Nanobody variants against a Bacillaceae PqqD family protein

A phenylalanine on a strand of the target, just past a short polar loop, was the most distinctive residue of the site. The target was a PqqD family protein from Bacillaceae, possibly a single domain of it, and the binder was a nanobody. All structures and effects on binding described here were computed predictions, not laboratory measurements.

Target sequence: MRRQYIRNDECEATQLNDEWLILNTNNFTVTKVNEVGGFCWNLLSEIQTISDLAYAVEKHFDGAGSNEKVRQELSEFMNELLKCELIHLVS

Starting nanobody: QVQLVESGGGLVQPGGSLRLSCAASRSLSDFLAVGWYRQAPGKERESVASHLIDGNTRYADSVKGRFTISRDNAKNTVYLQMNSLKPEDTAVYYCTTVDLRSYKQSWGQGTQVTVSS

Numbering runs sequentially along each chain and follows no antibody scheme. Target residues are marked as such, and all others belong to the nanobody. The phenylalanine, target F28, lay beside a nonpolar patch of target L21, L23 and V30, with acidic target E10 and E12 nearby. Each variant was built on the running best, initially the starting design, and compared with it.

The first variant combined R58W in CDR2 with Q105M in CDR3. R58 touched target E10 and E12 and hydrogen-bonded to target T25 and the backbone of target D9, while Q105 lay against target F28 and bonded to the backbone of target N27. The pair was predicted to be neutral and was not kept. The bonds to target T25 and N27 disappeared, but both new side chains covered the same residues as before, which may have compensated.

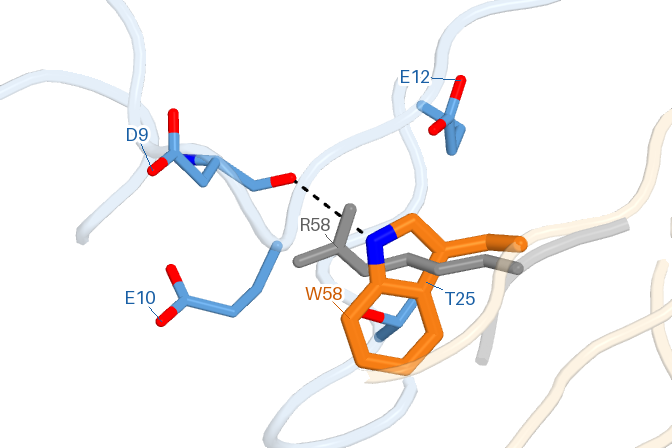
R58W beside target D9, E10, E12 and T25, with the old side chain gray, the new one orange and target residues blue. Only one of the repeated predictions is pictured each time, with dashes for its possible hydrogen bonds; the description keeps to bonds found in a majority of the models.

R58K alone exchanged that same arginine for another long, positive residue. Predicted binding hardly moved, and R58 stayed. Lysine kept its contacts with target D9, E10 and E12 but lost target T25, suggesting that this last contact was dispensable.

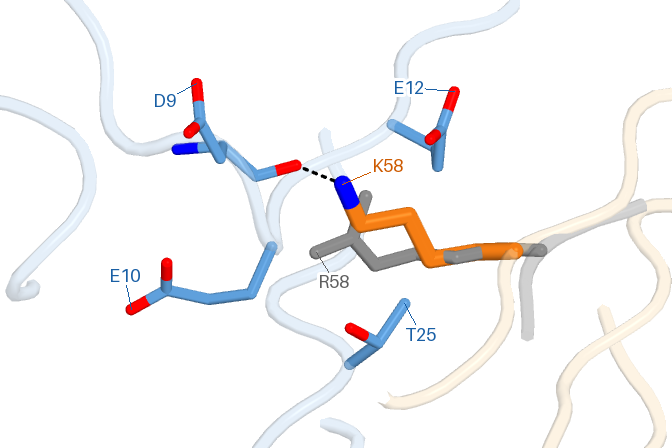
R58K beside target D9, E10, E12 and T25.

L32I and L52Y altered the CDR1 leucine resting on target L21 and V30 and the CDR2 leucine touching target E12, T14 and L23. The result was a predicted loss, and the nanobody could not be placed reliably. Earlier branching at 32 or a hydroxyl at 52 might have spoiled the fit, but the two could not be separated.

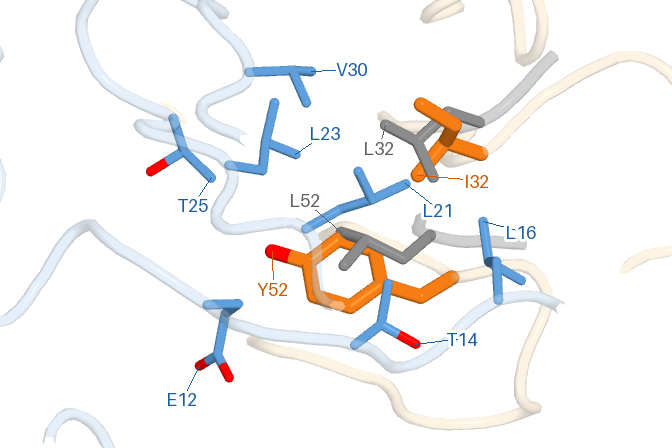
L32I and L52Y with target residues including E12, T14, L21, L23 and V30.

N56S shortened a CDR2 residue that only grazed target A13. The change was predicted to be neutral and was dropped. Serine made no lasting contact, so little had apparently been at stake.

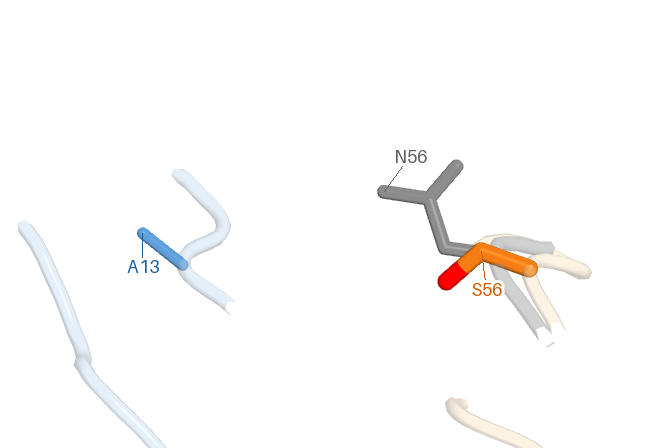
N56S near target A13.

A33V and G35K enlarged two small CDR1 residues, the alanine touching target F28 and the glycine just reaching it. This variant was expected to be a weaker binder and had no dependable binding mode. Added bulk, particularly a charged lysine, may have crowded the space around the ring.

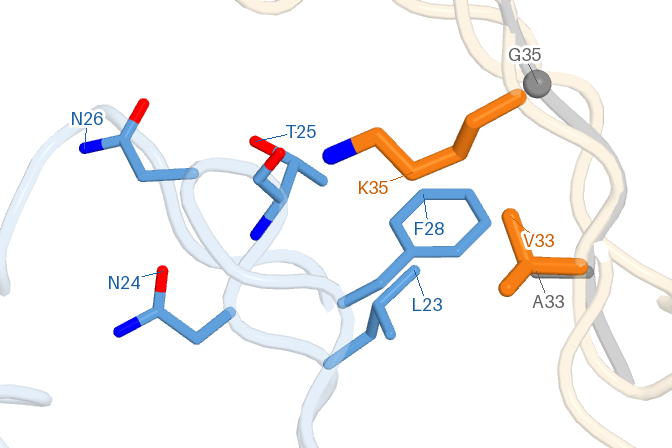
G35K and A33V laid onto the earlier design's pose, with target L23, N24, T25, N26 and F28.

R58D reversed the charge beside target E10 and E12, and the accompanying T96N replaced a CDR3 threonine lying against target F28. Together they were predicted to be deleterious, leaving the docking uncertain. Repulsion from the glutamates and a more polar neighbor for the ring were both plausible causes.

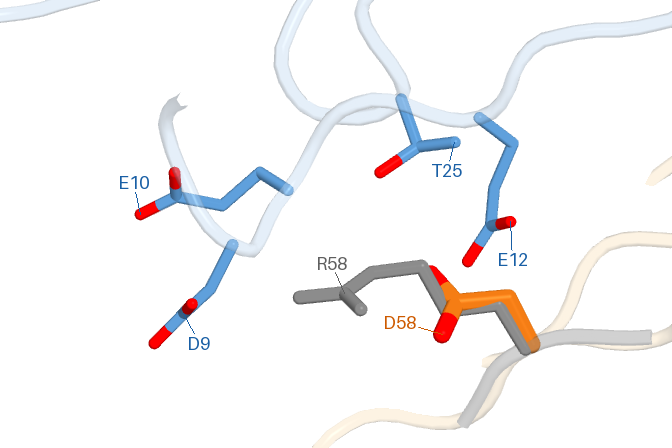
R58D laid onto the earlier design's pose, with target D9, E10, E12 and T25.

S50R replaced a small CDR2 serine in contact with target F28. A loss was predicted, and no trustworthy complex emerged. Although acidic target residues were close, arginine was probably too large and too polar for the space beside the ring.

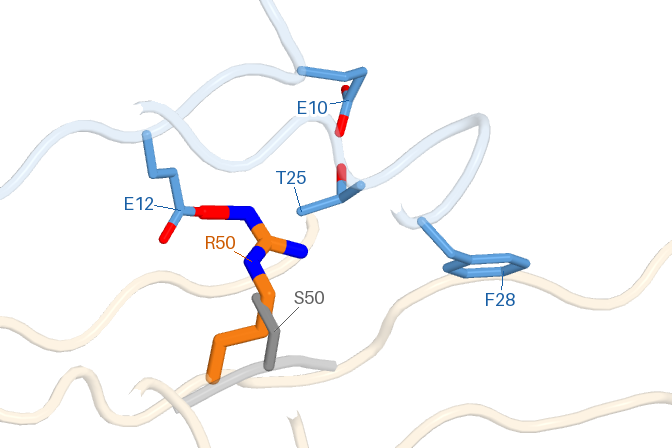
S50R with target E10, E12, T25 and F28.

T96I exchanged the threonine against target F28 for another branched residue. It brought a predicted gain and became the running best. Isoleucine kept the contact, framework Y37 acquired a hydrogen bond to the backbone of target N27, and A33 lost touch with the ring. Replacing a hydroxyl with hydrocarbon likely gave the phenylalanine a better nonpolar partner.

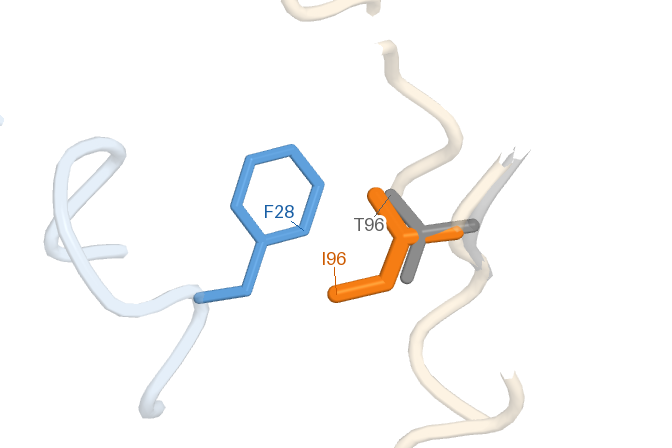
T96I against target F28.

R58K was then tried on this new background, where arginine bonded to the backbone of target D9 and touched target E10, E12 and T25. Again no appreciable change was predicted, and arginine remained. Lysine retained only target D9 and E12, further evidence that the exact contacts here mattered little.

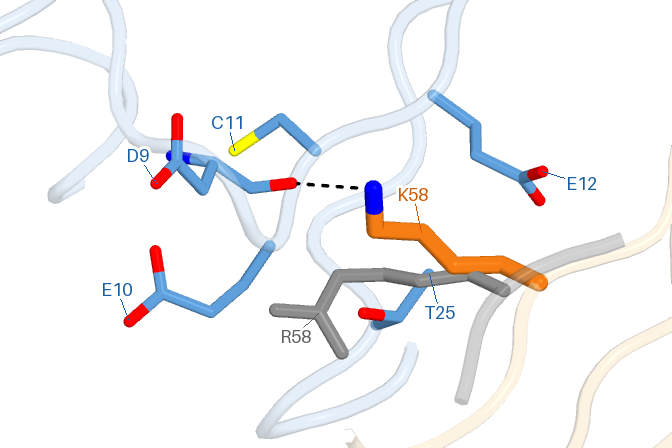
R58K with target D9, E10, C11, E12 and T25.

S50F and Y103W enlarged the serine now touching target T25 and F28 and the CDR3 tyrosine covering target L21 and V30. The expected result was a weaker binder, whose position on the target was unresolved. Phenylalanine may have overfilled position 50, as arginine seemed to, although the tryptophan could also have been responsible.

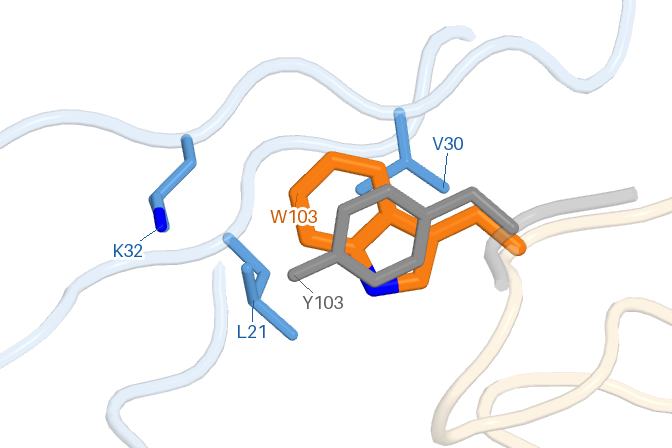
Y103W with target L21, V30 and K32.

S50V changed the same serine, beside target T25 and F28, on its own. It was predicted to be beneficial and joined T96I in the running best. Valine touched the same residues, while Y37 lost its contact with target F28 and its bonds to the backbone of target N26 and N27. A compact nonpolar group apparently suited this space well enough to outweigh those losses.

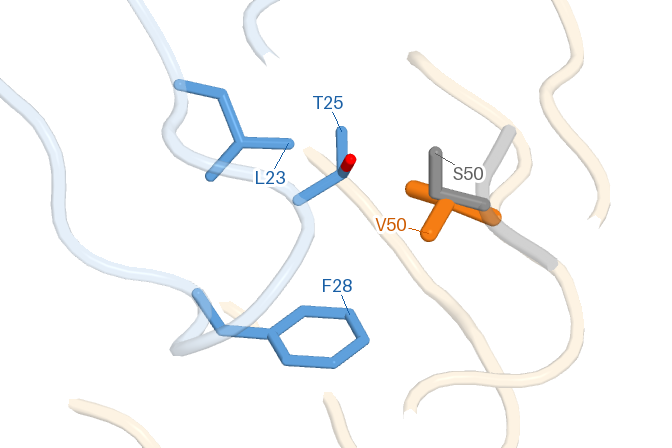
S50V with target L23, T25 and F28.

G35P and Q105L replaced the glycine at the edge of target F28 and the glutamine that lay on the ring and now bonded to the backbone of target N27 and F28. The predicted loss was large, with no reliable placement. Proline may have distorted the nanobody's strand, and leucine could not form the glutamine's bonds, though methionine had been tolerated without them.

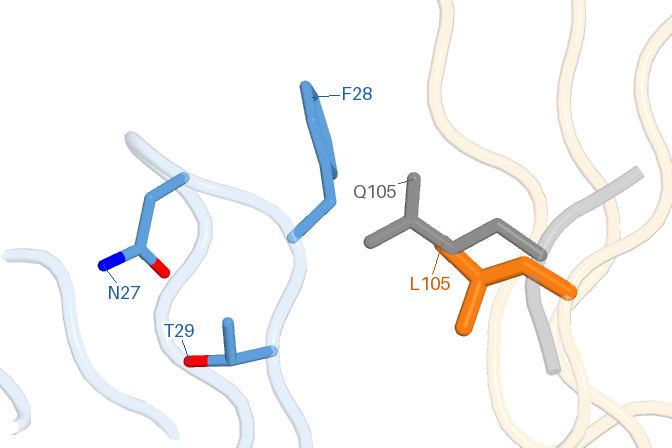
Q105L with target N27, F28 and T29.

D54T, at a CDR2 aspartate hydrogen-bonded to target T14, was paired with Q105R at that same glutamine. The variant was expected to be a stronger binder, and both changes were carried forward. T54 merely brushed target T14, while R105 lay against target F28 and kept the bond to target N27. Arginine may have suited the ring, or removing a negative charge near an acidic surface may have helped. Neither change was tested alone.

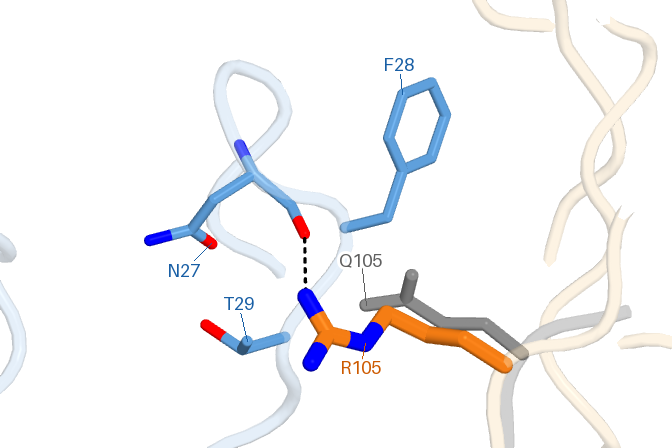
Q105R with target N27, F28 and T29.

R105N shortened the arginine that spanned target F28 and the backbone of target N27. This was predicted to be deleterious. Asparagine bonded to the backbone of target F28 but gave up both earlier contacts, suggesting that a hydrogen bond could not replace a side chain long enough to cover the ring.

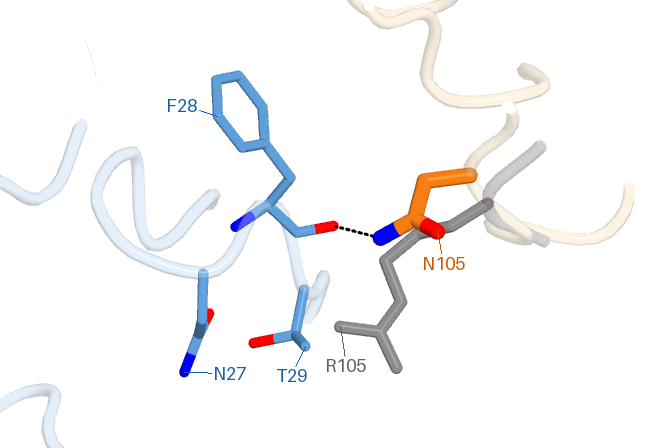
R105N with target N27, F28 and T29.

L52F put an aromatic ring in place of the leucine then touching target E12 and L23. A gain was predicted, and the variant became the running best. Phenylalanine additionally reached target A13 and T14, and N56 now touched and hydrogen-bonded to target E12, although framework S47 left target F28. The broader side chain probably covered this strand more fully. The earlier loss with tyrosine might therefore have come from its hydroxyl or from L32I.

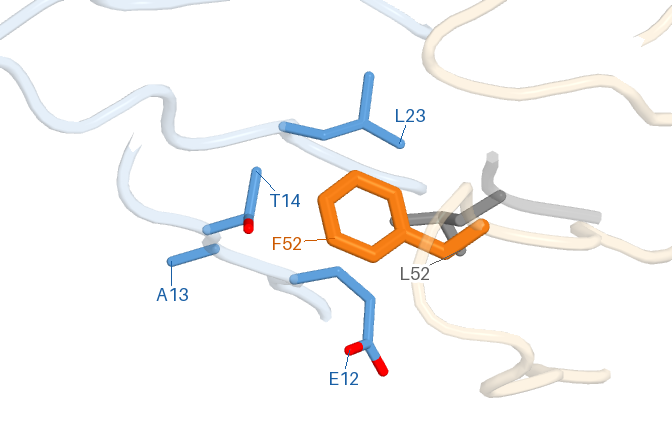
L52F with target E12, A13, T14 and L23.

L32K and Y103E introduced charges at the two residues covering target L21 and V30, the tyrosine also touching target K32. The pair was predicted to be strongly deleterious, and no credible docking remained. Burying charge against a nonpolar patch was the likely cost, which any attraction between glutamate and target K32 did not repay.

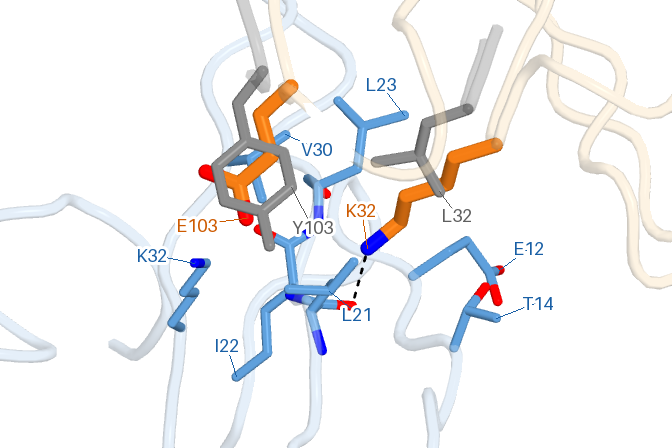
L32K and Y103E with target residues including L21, L23, V30 and K32.

F52I and R105P replaced the phenylalanine across target E12, A13, T14 and L23 and the arginine at target N27 and F28. A much weaker binder was expected. Isoleucine reached only target E12 and L23, and proline made no persistent contact. Coverage shrank at both positions, and either could have contributed.

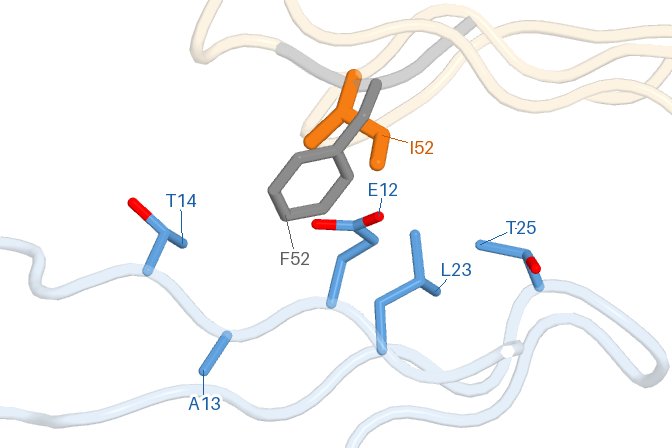
F52I with target E12, A13, T14, L23 and T25.

N56R and R105A changed the asparagine bonded to target E12 and, again, the arginine on target F28. A large predicted loss followed. R56 formed a salt bridge with target E12, but alanine scarcely reached the ring, and F52 shifted from target A13 and T14 toward T25. The salt bridge seemingly could not offset the lost coverage, though its own effect was not isolated.

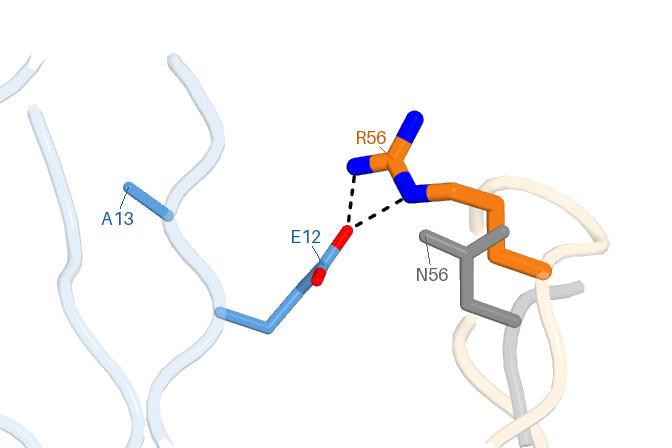
N56R with target E12 and A13.

K104R changed a CDR3 lysine that had no stable contact with the target. It was predicted to be neutral and was not adopted. Arginine likewise made no lasting contact, which probably explained the indifference.

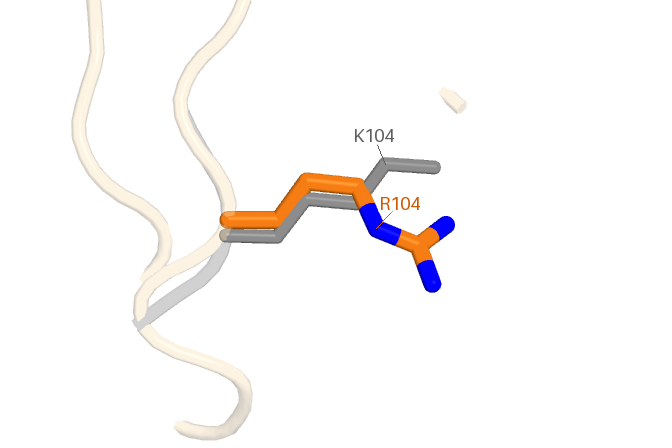
K104R, with no target residue close enough to be drawn.

The best design overall carried S50V, L52F, D54T, T96I and Q105R. Its interface was modelled with confidence, and it was expected to be a much stronger binder than the starting nanobody.

Final nanobody: QVQLVESGGGLVQPGGSLRLSCAASRSLSDFLAVGWYRQAPGKERESVAVHFITGNTRYADSVKGRFTISRDNAKNTVYLQMNSLKPEDTAVYYCITVDLRSYKRSWGQGTQVTVSS

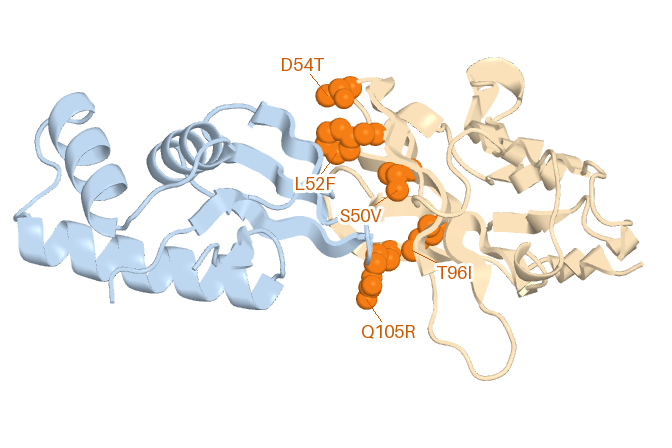
The whole final complex, with the target pale blue, the binder pale orange and side chains that differ from the start as orange spheres.

The predictions favored, above all, close nonpolar coverage of target F28: compact valine at 50 and isoleucine at 96, alongside V98, with a long side chain at 105, where arginine also reached the backbone of target N27. They favored phenylalanine at 52, across target E12 to T14 and L23, and retention of L32 and Y103 over target L21 and V30, although those two were changed only in pairs. Positions 58 and 104 were more permissive, and individual hydrogen bonds were often expendable. The predictions argued against large residues at 50 and short ones at 105. Less certainly, since the evidence came from paired changes, they also disfavored bulk or proline at 35, charge over the nonpolar patch, and an acidic residue at 58 facing the target's glutamates.